Researcher: The target is a DUF2945 domain-containing protein from Actinomadura bangladeshensis: MEQFSVGDHVRWNSEAGYVEGVIIKKHTKDVEYKGHMRRCSKDDPQYEIQSDKTDHVAMHKGKALTKL

The starting nanobody, numbered sequentially, is: QVQLQESGGGLVQPGGSLRLSCAASGSTSSNYIMGWYRQTPGNQRELVATITSGGKINYADSLKGRFTISRENAENTVYLQMNSLKPEDTAIYYCKYIMLDEYGPALSYWGQGTQVTVSS

The predicted pose of the binder on its target:
């Protein structure tokens, strides 16, 4: 499983097509995010990504991301 | 609140160089990402380069080798050295500051932008 770091520039697929952003937080433990528990571990982290275009912050597992 | 002051834009001939500066002031943090983005009319804003407070640097692949981001360690100032400028580099260049927080939301701030024009 590819892992990423805070500061990495990444791309993912959204309903509107590919979007890009910068990783601002890496979660390696379970976390509540927007009212839902997200399962996270050191081997399978989830990432918060600040969109390049908007104020939106997304949360995705590493397999959804491509490092740019 | 963080305020960003950009400078260094202007008109330059192809092949020329410019150095952009962005100074962050106000309620800054020791844990941040600063960077440069650019936007041409009719297009979405695109990343140019970022640098973290820890010194990690990323560049857009197409600009690597011509543009260099750097920072002043003690002054919350970042620079973008732009060499071998081409007409397609014409854009408004924006500074961005992302204040990182391990436990709370990150806050982001944009500068007003500085125009870079490369014309023959």
């Amino acid at each position: 499983m590819e892992q990423f770091s805070v500061g990495d520039h990444v791309r993912w697929n959204s309903e509107a097509g590919y979007v890009e952003g910068v990783i601002i937080k890496k979660h390696t433990k379970d976390v509540e995010y927007k009212g839902h528990m997200r399962r996270c571990s050191k081997d399978d982290p989830q990432y918060e990504i600040q969109s390049d275009k908007t104020d939106h912050v997304a949360m995705h597992k590493g397999k959804a991301l491509t490092k740019l | 609140q963080v305020q960003l002051q950009e400078s260094g834009g202007g008109l330059v001939q192809p092949g020329g160089s410019l150095r952009l500066s962005c100074a962050a002031s106000g309620s800054t943090s020791s844990n941040y990402i600063m960077g440069w983005y650019r936007q041409t009319p009719g297009n979405q804003r695109e990343l140019v380069a970022t640098i973290t407070s820890g010194g990690k640097i990323n560049y857009a692949d197409s600009l690597k080798g011509r543009f260099t981001i750097s920072r002043e360690n003690a002054e919350n100032t970042v620079y973008l050295q732009m060499n071998s400028l081409k007409p397609e580099d014409t854009a408004i260049y924006y500074c961005k500051y992302i204040m990182l927080d391990e436990y709370g939301p990150a806050l982001s701030y944009w500068g007003q932008g500085t125009q870079v024009t490369v014309s023959s």

Modeller: All structures and binding effects here are computed, so experiments might show something different.

Researcher: The first step makes T50S and T52S in CDR2. What happens?

Modeller: Predicted affinity falls. Both threonines sit lightly against target G7, with T52 also near target V6. Serine keeps the hydroxyl but drops a methyl group, perhaps loosening the fit, though the variant cannot be placed reliably.

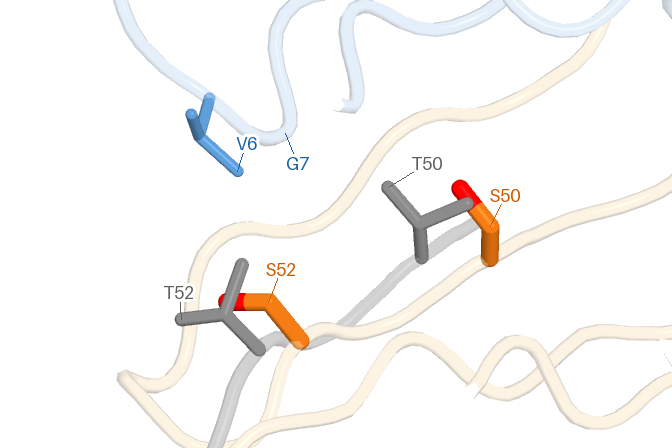
T50S and T52S beside target V6 and G7, with old side chains gray, new ones orange and target residues blue. Throughout, dashed lines are the polar contacts of just the one model drawn; some don't hold up in repeat predictions, and the text doesn't count them.

Researcher: What about K96Y with E102Q in CDR3?

Modeller: The pair underperforms in silico. K96 grazes target Q50 and S51, and E102 grazes target K25. Both charges disappear, possibly costing an attraction to K25, but the new pose is too uncertain to tell.

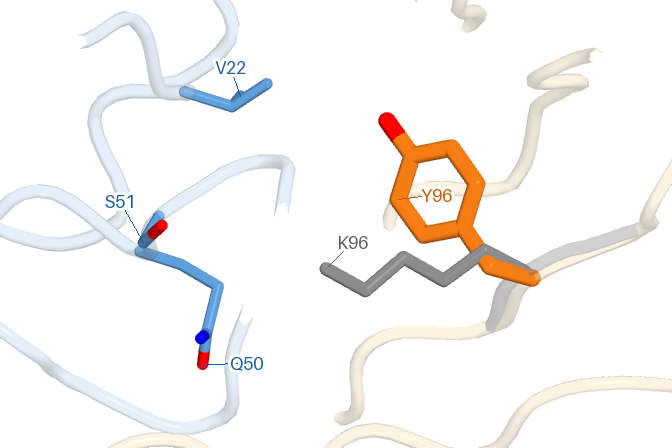
K96Y laid onto the earlier pose, near target V22, Q50 and S51.

Researcher: And S108Q, further along CDR3?

Modeller: The modelled interaction gets much weaker, with no dependable pose. The serine lies just within reach of target Q50 and D55, and glutamine may be too long for that space.

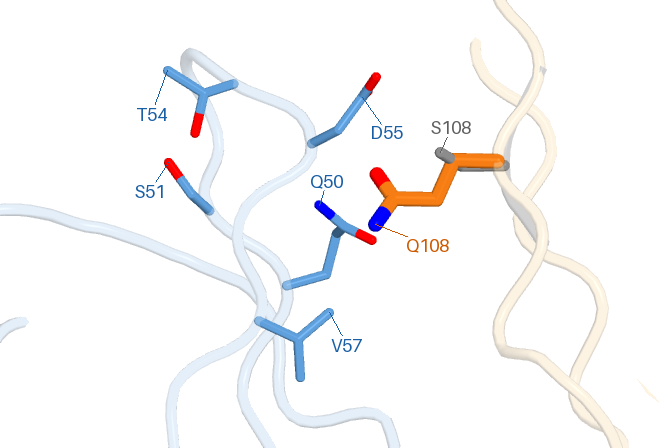
S108Q laid onto the earlier pose, near target Q50, S51, T54, D55 and V57.

Researcher: How do T52A in CDR2 and Y103D in CDR3 fare?

Modeller: Predicted affinity falls. T52 skims target V6 and G7, and Y103 skims target K25. Aspartate might complement that lysine, but it replaces a broad aromatic surface, and no trustworthy pose shows a pairing.

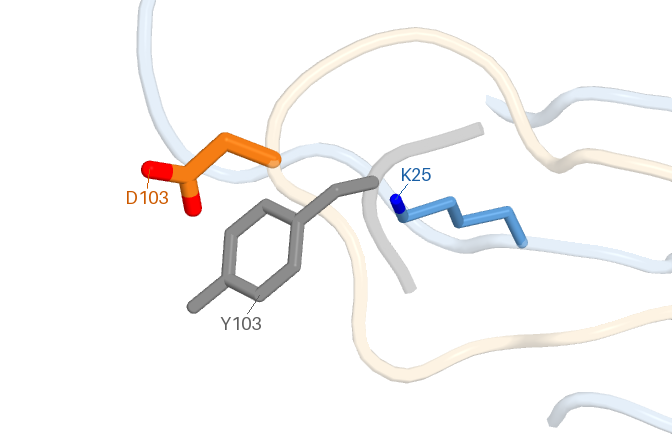
Y103D beside target K25.

Researcher: What does I33V do in CDR1?

Modeller: It underperforms in silico, and its placement is uncertain. I33 rests lightly on a mostly nonpolar target patch of V6, G7, V22, I23 and I24. Valine is one carbon smaller and may leave a gap.

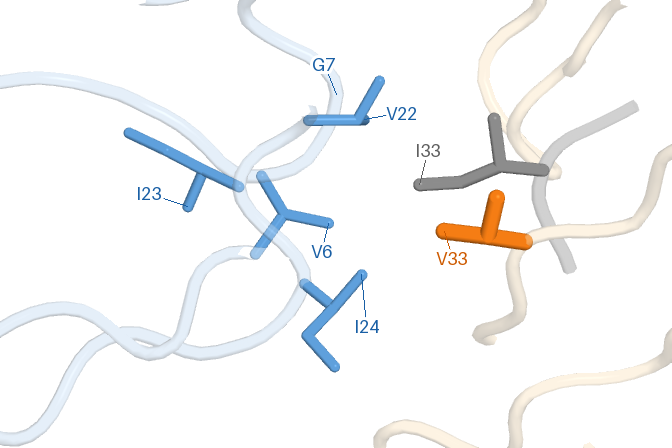
I33V near target V6, G7, V22, I23 and I24.

Researcher: Next come N58Y in CDR2 and G104F in CDR3.

Modeller: Predicted affinity rises sharply, and this becomes the current lead. N58's hydrogen bond to the target G7 backbone gives way to a tyrosine lying against target H9 and L68. G104's backbone bond to target K25 gives way to a phenylalanine nestled among target H27, V31, Y33, E48 and M59.

Elsewhere, binder T50 now meets target H9, binder K56 bonds to the target V6 backbone, and binder K96 meets target Q50. Burying more surface under the rings probably helps, though their shares cannot be separated.

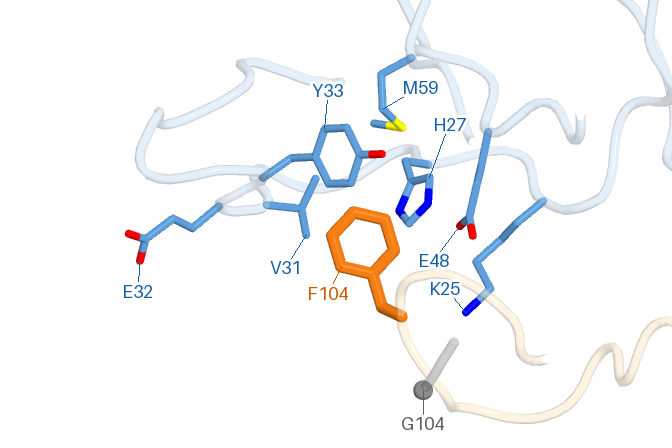
G104F among target K25, H27, V31, E32, Y33, E48 and M59.

Researcher: From that lead, what about I98T and F104Y in CDR3?

Modeller: The modelled interaction gets far weaker. I98 presses against target I24 and Q50, whereas the smaller, polar threonine only brushes I24. Y104 leaves the phenylalanine's site and bonds through its backbone to target K25. Binder A106 gains contact with target I24, but backbone bonds from binder Y103 to target K25 and from A106 to target E48 vanish. Either added hydroxyl could be unsettling the loop.

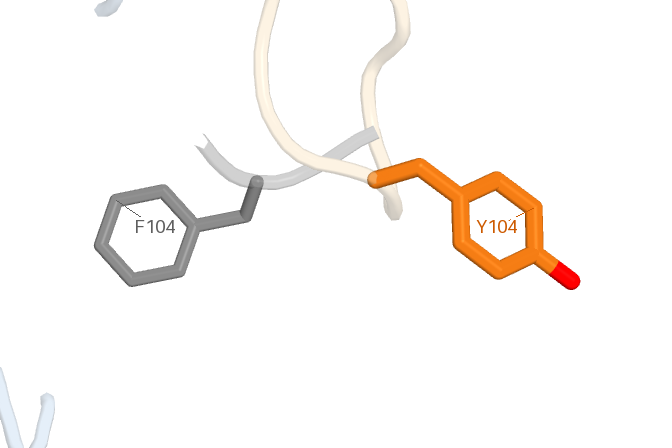
F104Y, with the old binder laid onto the new pose and no target residue close enough to draw.

Researcher: And Y58S with Y103A?

Modeller: Predicted affinity falls steeply. Serine gives up the tyrosine's coverage of target H9 and L68, merely skimming G7 and H9, while A103 keeps the backbone bond to target K25. Binder T50 loses target H9, binder P105 loses target Y33, and binder K56 nears the like-charged target K67. The missing ring at 58 is a plausible cause, but is not isolated.

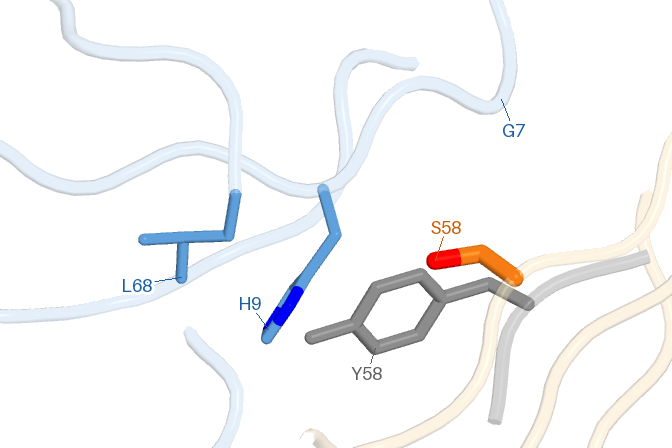
Y58S near target G7, H9 and L68.

Researcher: What does L100Q do in CDR3?

Modeller: It underperforms by a wide margin in silico. Leucine lies against target I24, whereas glutamine hydrogen-bonds to its backbone. Binder I33 settles onto target V6 and I24, and binder K96 bonds to target Q50, but binder T50, Y58 and I98 lose target H9, L68 and Q50, respectively. The new polar bonds apparently cannot repay the lost packing.

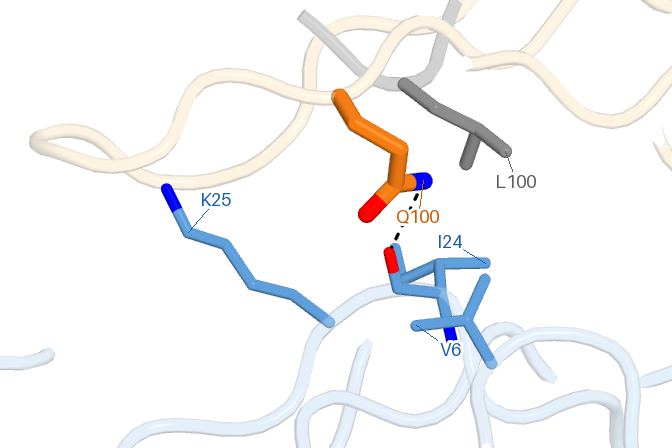
L100Q near target V6, I24 and K25.

Researcher: How about Y58W with L100P?

Modeller: The modelled interaction weakens greatly, and the pose becomes unreliable. Tryptophan may be too bulky where tyrosine covers target H9 and L68. Proline may also distort CDR3 while removing leucine's contact with target I24.

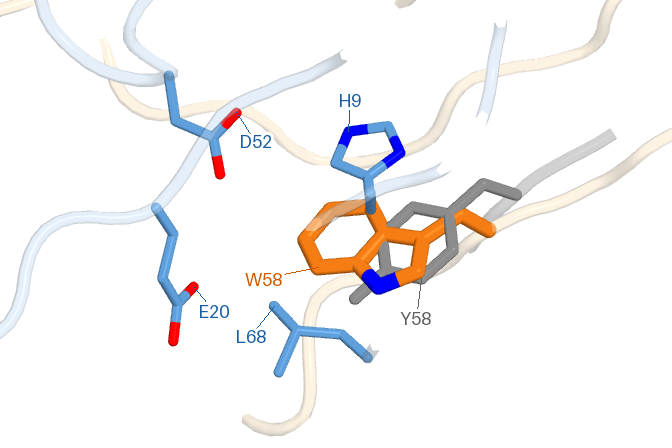
Y58W near target H9, E20, D52 and L68.

Researcher: And I33F with Y103K?

Modeller: Predicted affinity drops a long way, with no credible pose. Phenylalanine could crowd the target patch around V6 and I24 that isoleucine just reaches. Lysine puts a positive charge where Y103's backbone bonds to the positive target K25. Either could be responsible.

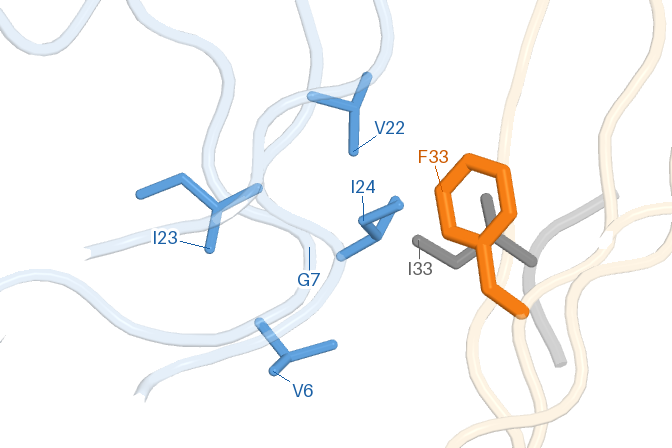
I33F, from the paired substitution, near target V6, G7, V22, I23 and I24.

Researcher: What comes of K56R in CDR2 with L100F?

Modeller: A much weaker modelled interaction. K56 forms a salt bridge with target D8, lies against G7 and bonds to the V6 backbone, while L100 covers target I24. The replacements keep the charge and the hydrophobic character, so bulk or shape may be the trouble, although the pose is too doubtful to say.

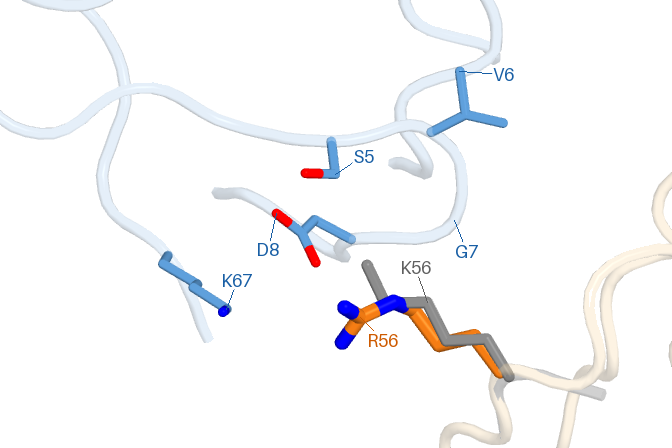
K56R laid onto the earlier pose, near target S5, V6, G7, D8 and K67.

Researcher: And I33F alone?

Modeller: Predicted affinity falls heavily, again without a reliable pose, so this substitution is damaging even without Y103K. Since valine also does worse, the target surface around V6 and I24 seems to suit isoleucine's size and shape.

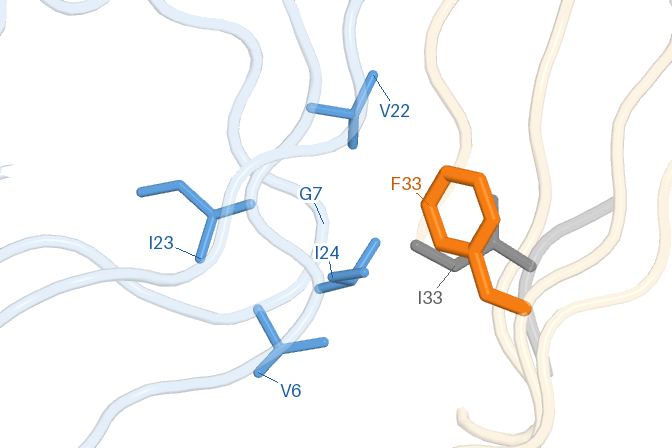
I33F alone, near target V6, G7, V22, I23 and I24.

Researcher: What does P105Y do in CDR3?

Modeller: It outperforms the current lead in silico and replaces it. Proline sits against target Y33 and V57, whereas tyrosine only grazes target K25. The backbone bond to K25 passes from binder Y103 to F104, and binder S108 gains a hydrogen bond to target Q50. Meanwhile, binder K96 loses target Q50 and F104 loses target H27. Tyrosine's own contact does not explain the gain, which may come from the loop resettling.

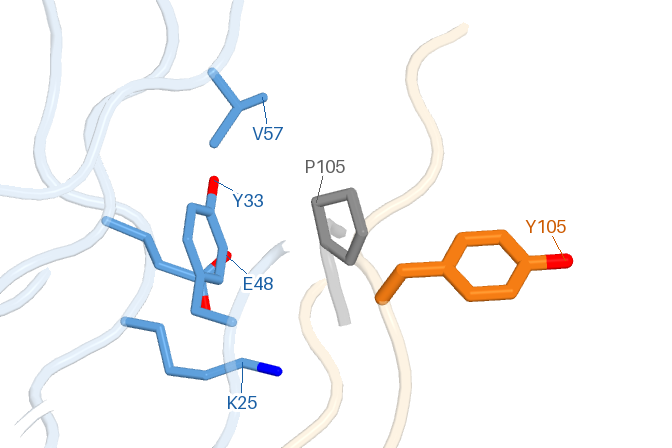
P105Y near target K25, Y33, E48 and V57.

Researcher: On that design, what about Y58N and E102P?

Modeller: The modelled interaction gets much weaker. Asparagine only brushes target G7, D8 and H9, giving up the ring's packing on H9 and L68. Binder K56 also loses its hold on target V6 and G7. Position 102 grazes target K25 either way. This fits a preference for tyrosine at 58, though proline's rigidity or the lost charge could contribute.

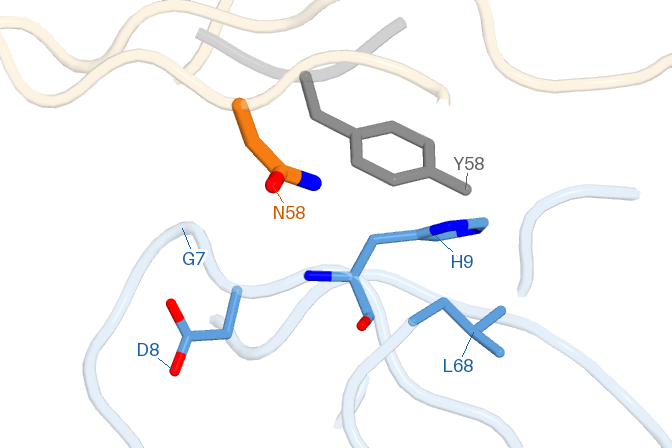
Y58N near target G7, D8, H9 and L68.

Researcher: And Y105P with S108N?

Modeller: Predicted affinity rises, making this the current lead. The restored proline only grazes target K25, as tyrosine does, and asparagine keeps serine's hydrogen bond to target Q50, so the contacts hardly explain the gain. However, this design differs from the earlier N58Y/G104F lead only by S108N and ranks above it, which points to asparagine. Its amide may suit this spot better than the shorter serine or the longer glutamine tried on the starting design.

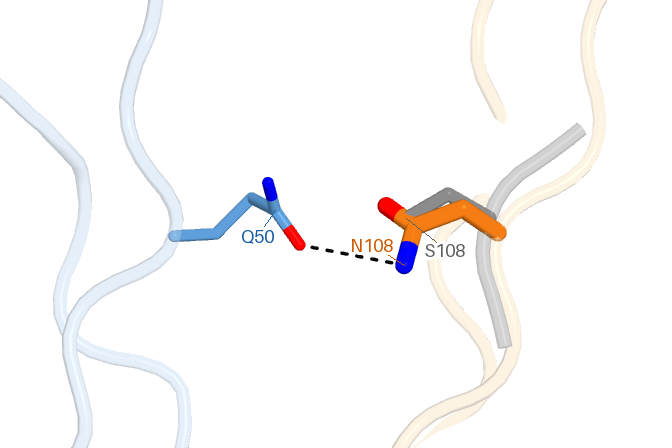
S108N beside target Q50.

Researcher: Which design is best overall?

Modeller: That last one, which carries N58Y, G104F and S108N. It far outperforms the start in silico and has a confidently predicted interface: QVQLQESGGGLVQPGGSLRLSCAASGSTSSNYIMGWYRQTPGNQRELVATITSGGKIYYADSLKGRFTISRENAENTVYLQMNSLKPEDTAIYYCKYIMLDEYFPALNYWGQGTQVTVSS

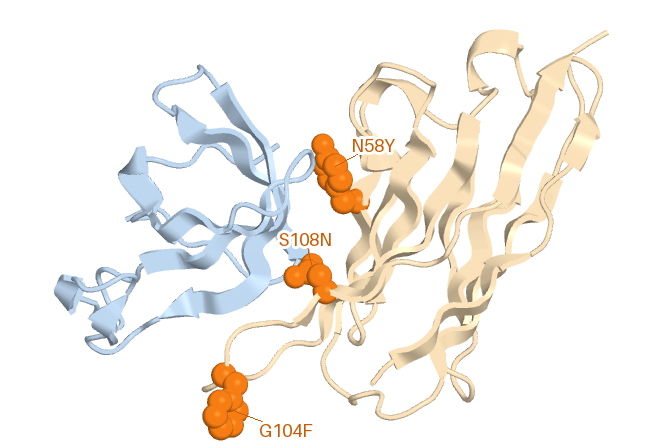
The final complex, with the target pale blue, the binder pale orange and side chains that differ from the start as orange spheres.

Researcher: So what does this target want from a binder?

Modeller: The predictions favor closely fitted hydrophobic side chains with a few polar anchors. In CDR3, I98 and L100 cover target I24, the backbones of D101 and F104 bond to target K25, and N108's short amide bonds to target Q50. Phenylalanine at 104 belongs to the best design, though its earlier ring packing is not evident in the final pose.

In CDR2, the predictions favor tyrosine at 58 against target H9 and L68, threonine at 50 against H9, and lysine at 56 paired with target D8. Framework Y37, Q44 and L47 add packing on target D52, K53 and H9.

They argue against valine or phenylalanine at binder position 33, and against glutamine at 100 or 108. Replacing Y58, I98 or K56 also looks unfavorable, although that evidence comes only from paired substitutions.